Shaping a nanobody against YhbY

A methionine projects from a helix of YhbY, a ribosome assembly RNA-binding protein from a Marinimicrobia bacterium, into the middle of the site this nanobody covers. Nearby lie isoleucines, polar loops and several charged side chains.

The target sequence is: MNLTSKQRKFLKSKAHHLKPKVLIGKNNISEGVISSIDDSLNTNELIKVRFHEGKVTEDRKKMLADSLKCQVVGCIGKILILFRQNQDKDKQKIKI

The starting nanobody is: EVQLVESGGGLVQAGGSLRLSCVASGIGFPFRHAAWYRQPPGNERDWVATIFGPTIFAADSVKGRFTVSRDNAKNTLYLQMNSLEPEDTATYYCWDILFNIWGQGTLVTVSS

The two are predicted to dock like this:
Amino acid sequence: MNLTSKQRKFLKSKAHHLKPKVLIGKNNISEGVISSIDDSLNTNELIKVRFHEGKVTEDRKKMLADSLKCQVVGCIGKILILFRQNQDKDKQKIKI
Amino acid sequence: EVQLVESGGGLVQAGGSLRLSCVASGIGFPFRHAAWYRQPPGNERDWVATIFGPTIFAADSVKGRFTVSRDNAKNTLYLQMNSLEPEDTATYYCWDILFNIWGQGTLVTVSS
Repeated sequence: MNLTSKQRKFLKSKAHHLKPKVLIGKNNISEGVISSIDDSLNTNELIKVRFHEGKVTEDRKKMLADSLKCQVVGCIGKILILFRQNQDKDKQKIKI
Repeated sequence: EVQLVESGGGLVQAGGSLRLSCVASGIGFPFRHAAWYRQPPGNERDWVATIFGPTIFAADSVKGRFTVSRDNAKNTLYLQMNSLEPEDTATYYCWDILFNIWGQGTLVTVSS
């Protein structure tokens, strides 16, 4: 799933007022954190994830996108905006 | 010195199998969080699979054919590749995510 520039701008706009759903602590991304992100994407489709410290590198963004089959909408400082539309059309909350 | 070294690549006929190994030296408890990536000739590096503790994620293209495992006693990460297809031809790289260290790669060529 690849987002167009228009879709990306739309999703950034919808994400503007969101508070981070998942906080990633100083000990890096763990199995528990991955499970929390997966659950949050299933529930909300569009979420913010905040890293407590450390850089959000391109490798780390790619690894999250690949592993969770989600899209990186944007990154502002230590906040990553993730999107994964529900595959069940009846459960989809965000139309792109 | 911290180092990851892949091995086990080579030429194999379509339908065949290979097991790749990635041996770590110079770090304690490698491969807690690790991944395999591959780079087909003339293309970008593609994700193959990730292991986080006991949990494994795999690309749809290799699901059911490739298996990731590790042997903590040997500091080794494995990629078992079955039912190989010509499209699996690539240089395969291991990555220790926690320590952010990549291996140098091992070439796998699958002939039709």

Both chains are numbered sequentially, without an antibody numbering scheme. Every structure and effect here is computed, and none has been confirmed by experiment. Each mutant is compared with the reference, the best design up to that point. Mutations are always in the binder.

What does H33S do in CDR1? Predicted affinity rises. The histidine only grazes the target's I29 and S30, whereas serine forms a hydrogen bond to the backbone of I29. A short polar side chain seems better placed to meet this loop. H33S enters the reference.

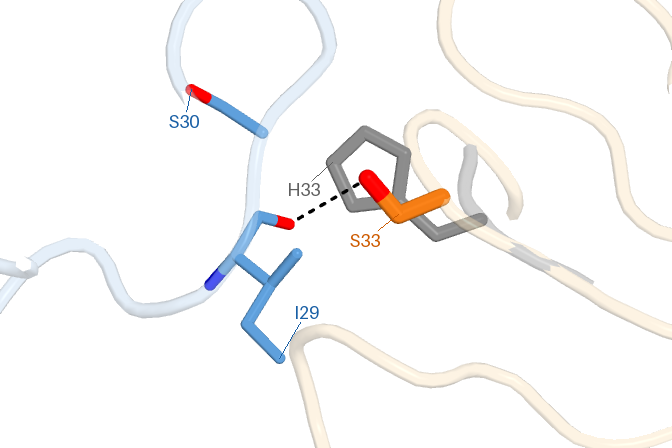
H33S beside target I29 and S30, with the old side chain in gray, the new one in orange and target residues in blue. Here and below, any dashes link polar atoms that lie close in one sampled model; the description keeps to bonds found in a majority of the models.

How does I97W fare in CDR3? It is strongly favored by the calculation. Isoleucine rests on target M63 alone. Tryptophan keeps that contact, extends to N28, I29, F51, R60 and L64, and makes a backbone hydrogen bond to R60. Its broad ring system probably fills a largely hydrophobic pocket that isoleucine leaves open. I97W is carried forward.

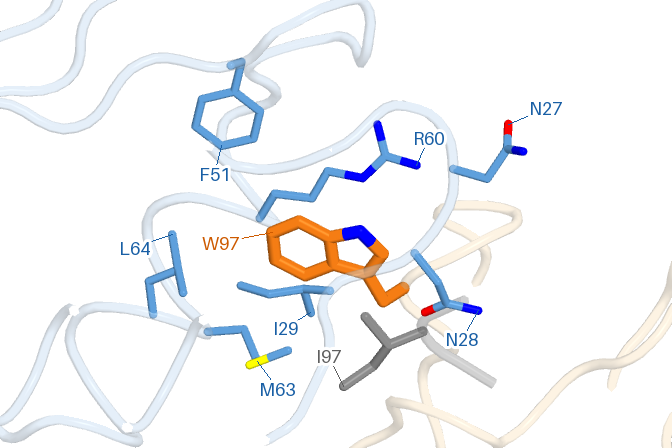
I97W with target N28, I29, F51, R60, M63 and L64.

What follows from W95Q, in the same loop? Predicted affinity falls. Tryptophan lies against target D59, R60 and M63, while glutamine holds only M63. New contacts elsewhere do not make up the difference, suggesting that this stretch of helix needs a wide covering surface. W95 stays.

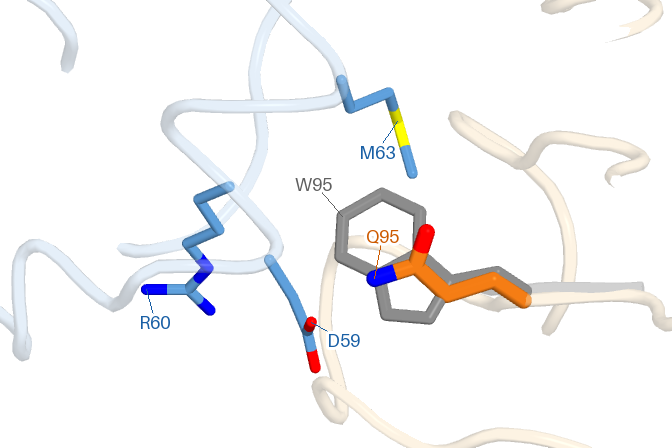
W95Q with target D59, R60 and M63.

And F57V in CDR2? Predicted affinity is about the same. Phenylalanine leans on target I34, while valine merely brushes S67. That ring contact appears to contribute little, and the reference keeps F57.

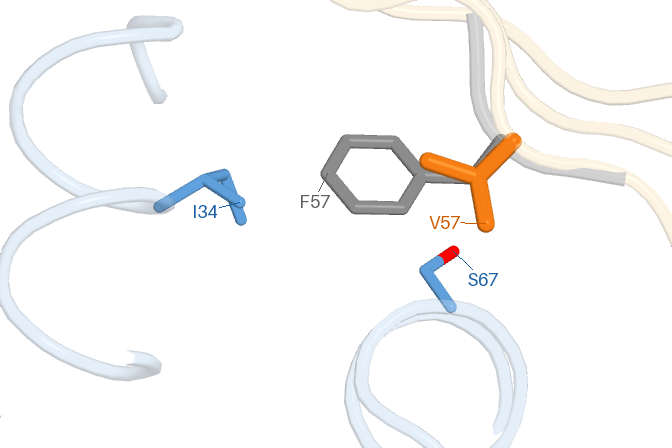
F57V with target I34 and S67.

What happens with W97F+L98D in CDR3? The pair is strongly disfavored by the calculation. Phenylalanine retains target I29, R60 and M63 but loses N28, F51 and L64. Aspartate trades leucine's contact with N27 for packing and a hydrogen bond at N28. A less completely filled pocket is a plausible cause, though this mutant cannot separate the mutations. Neither is kept.

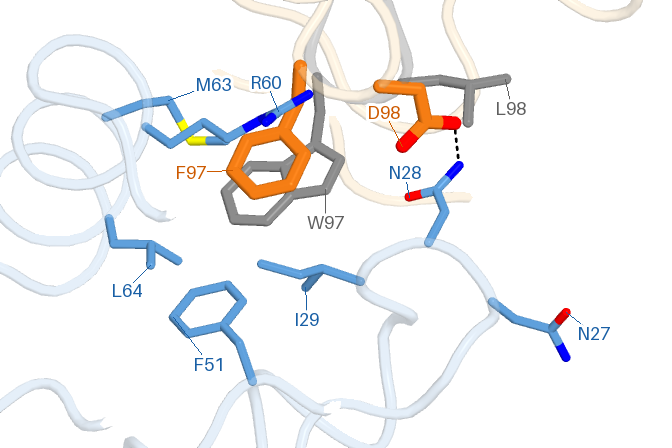
W97F+L98D with target N27, N28, I29, F51, R60, M63 and L64.

Where does S33D leave the design? Predicted affinity is essentially unchanged. Aspartate preserves the hydrogen bond to the target's I29 backbone and adds packing on N28 and I29, with no net benefit. Either small polar residue seems to serve, and S33 remains.

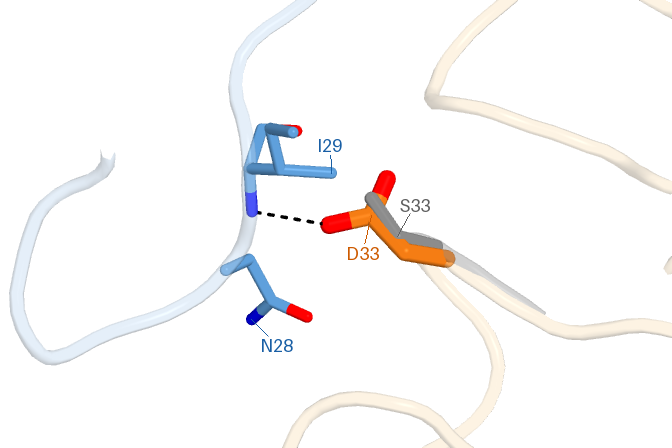
S33D with target N28 and I29.

What about T55E in CDR2? Predicted affinity falls sharply. Threonine touches and hydrogen-bonds to target E31. With glutamate the binder shifts its pose, and the new side chain forms a salt bridge with target K48 instead. The binder's S33 loses its hydrogen bond, and P54 leaves E31. Repulsion between the glutamates may drive the move, and the mutation is dropped.

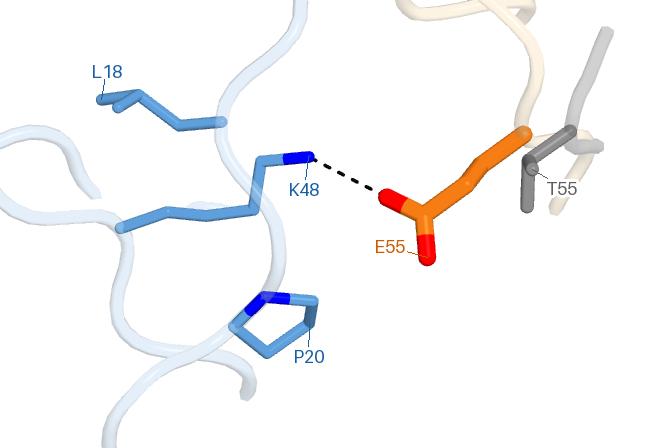
T55E with target L18, P20 and K48, the old binder laid onto the new pose.

How does F52W+W97L, spanning CDR2 and CDR3, compare? The calculation disfavors it by a wide margin. W52 keeps phenylalanine's contacts with target I29, I34, M63 and S67 and adds E31. L97, however, reaches only M63 and lacks the backbone hydrogen bond to R60, while binder N100 lets go of target T57. The vacated pocket is the likelier cause, although F52W is not tested alone. The reference stands.

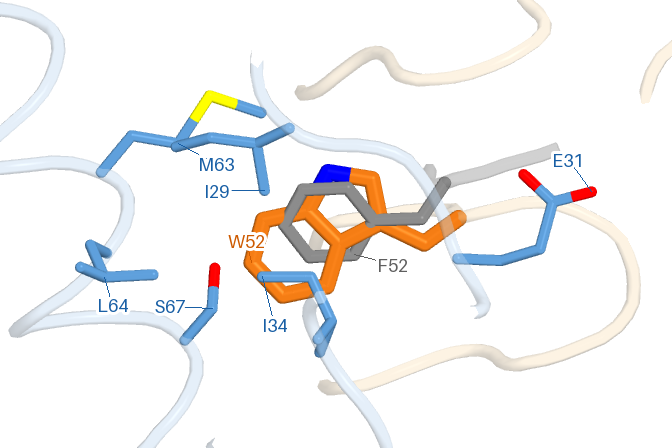
F52W with target I29, E31, I34, M63, L64 and S67.

What comes of F52I+T55W, both in CDR2? Predicted affinity rises. Isoleucine keeps target I29, I34 and M63, giving up S67 for S30 and E31. Tryptophan exchanges threonine's hydrogen bond for packing across E31 and S35, and binder N100 gains contact with target R60. The pair may fit the start of the E31 helix more closely, but this comparison cannot divide the credit. Both join the reference.

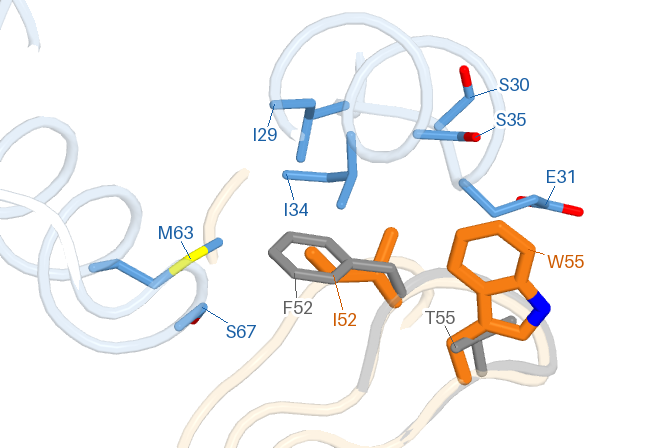
F52I+T55W with target I29, S30, E31, I34, S35, M63 and S67.

What is the effect of P54R+N100T, in CDR2 and CDR3? It is disfavored by the calculation. Arginine replaces proline's packing on target E31 with a salt bridge and a backbone hydrogen bond, while binder I52 loses E31. T100 still touches target R60 but loses asparagine's packing and hydrogen bond at T57. Either mutation could be responsible, so an added salt bridge is no guarantee of a gain. Both are left behind.

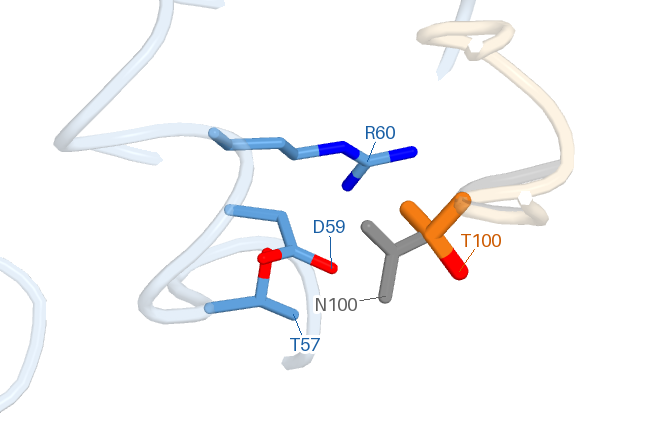
N100T with target T57, D59 and R60.

And F29Y in CDR1? The calculation is roughly indifferent. Phenylalanine hardly reaches target N28, and tyrosine makes no lasting contact, as befits a position at the edge of the interface. F29 is retained.

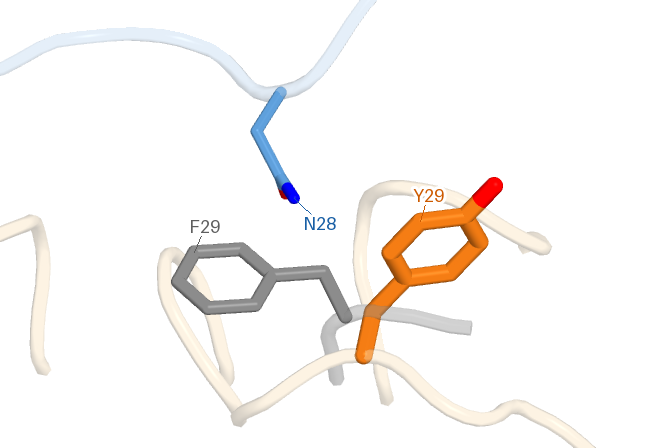
F29Y with target N28.

What does I52S bring to CDR2? Predicted affinity falls steeply. Serine hydrogen-bonds to the target's I29 backbone and still touches I34, but isoleucine's packing on I29, S30, E31 and M63 disappears. Binder W55 also loses E31. A hydrogen bond apparently cannot replace nonpolar bulk here, so I52 stays.

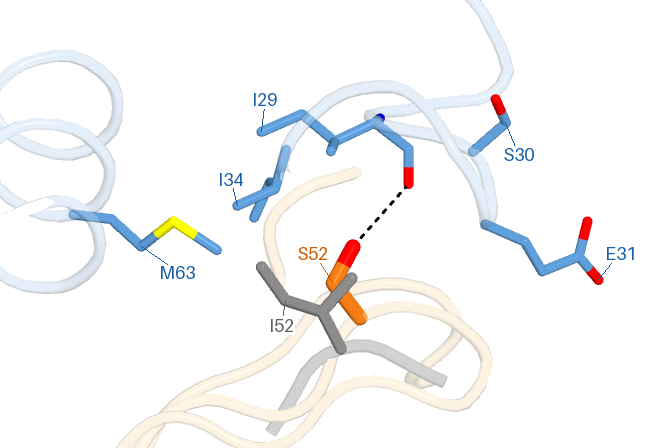
I52S with target I29, S30, E31, I34 and M63.

How does W97F behave on its own? It is heavily disfavored by the calculation. The reference tryptophan now touches target I24 as well as its earlier partners. With phenylalanine, no reliable binding arrangement emerges, so its contacts cannot be read. The result supports W97 as an anchor that a smaller ring cannot replace, and it is kept.

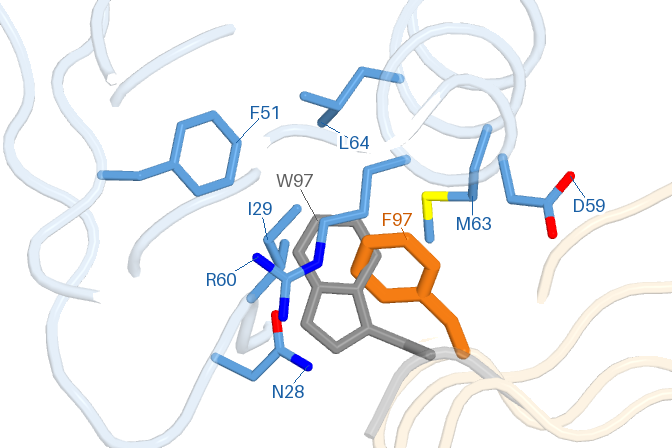
W97F with target N28, I29, F51, D59, R60, M63 and L64.

What about N100S in CDR3? Predicted affinity falls. Serine preserves the hydrogen bond to target T57 but loses asparagine's packing on T57 and R60, and binder L98 slips off N28. Asparagine's value seems to lie in bonding and packing at once. N100 remains.

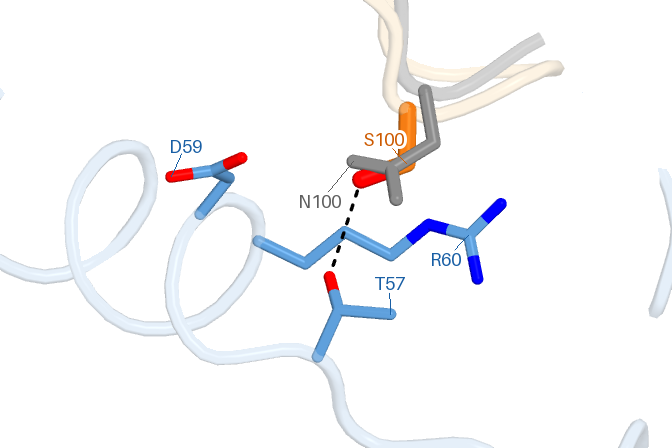
N100S with target T57, D59 and R60.

Where does R32T+I52Y, in CDR1 and CDR2, lead? To a large fall in predicted affinity. In the reference, R32 lies against target N28 and forms a salt bridge with E31, while I52 sits between I29, I34 and M63. The mutant's placement is too uncertain to interpret. Losing the charge pair or crowding position 52 could each matter, and neither mutation is adopted.

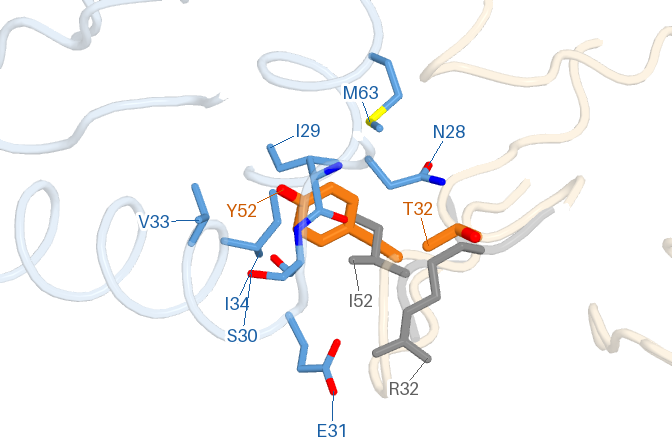
R32T+I52Y laid onto the earlier design's pose, with target N28, I29, S30, E31, V33, I34 and M63.

How does W97Y+N100D fare in CDR3? The calculation disfavors it. Tyrosine holds target N28, I29, R60 and M63 but misses I24, F51 and L64. Aspartate keeps the hydrogen bond to T57, loses R60 and brings a negative charge close to target D59. Incomplete filling and repulsion may both contribute, and the reference is unchanged.

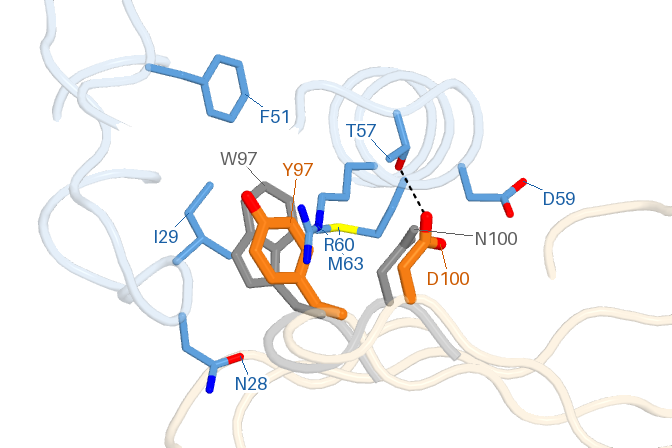
W97Y+N100D with target N28, I29, F51, T57, D59, R60 and M63.

What happens when I52F restores the original residue in CDR2? Predicted affinity falls. Phenylalanine regains target S67 but loses S30 and E31, and binder N100 no longer touches R60. With W55 present, isoleucine therefore earns its place, probably through its compact, branched shape. The separate contribution of T55W remains unknown, and I52 is kept.

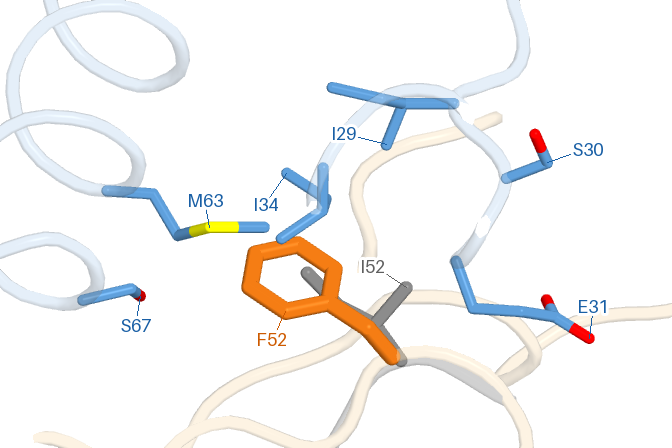
I52F with target I29, S30, E31, I34, M63 and S67.

The best design overall is H33S+F52I+T55W+I97W, with a confidently modelled interface and a predicted affinity far above that of the start.

Its sequence is: EVQLVESGGGLVQAGGSLRLSCVASGIGFPFRSAAWYRQPPGNERDWVATIIGPWIFAADSVKGRFTVSRDNAKNTLYLQMNSLEPEDTATYYCWDWLFNIWGQGTLVTVSS

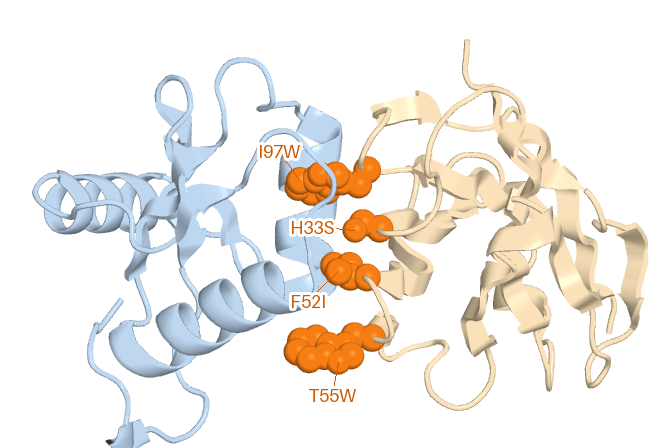
The whole final complex, with the target in pale blue, the binder in pale orange and side chains that differ from the start as orange spheres.

What, then, does this target want from a binder? The predictions favor tryptophan at binder position 97, reaching past target M63 to I29, F51 and L64, and a branched hydrophobic residue at 52, against I29, I34 and M63. They favor a broad ring at 95 over the target's D59 to M63 stretch, a small polar residue at 33 for the I29 backbone, and asparagine at 100 to engage both T57 and R60. Tryptophan at 55 belongs to the favored CDR2 pair, while positions 29 and 57 tolerate the substitutions tried. The binder's framework also contributes, with Y37 hydrogen-bonding to target D66 and D60 pairing with K69, though these positions are untested.

The predictions argue against smaller side chains at 97, serine or phenylalanine at 52, and glutamate at 55 beside target E31. Less certainly, they discourage an acid at 100 near target D59. Throughout, they tend to favor close packing over a new hydrogen bond or salt bridge gained at its expense.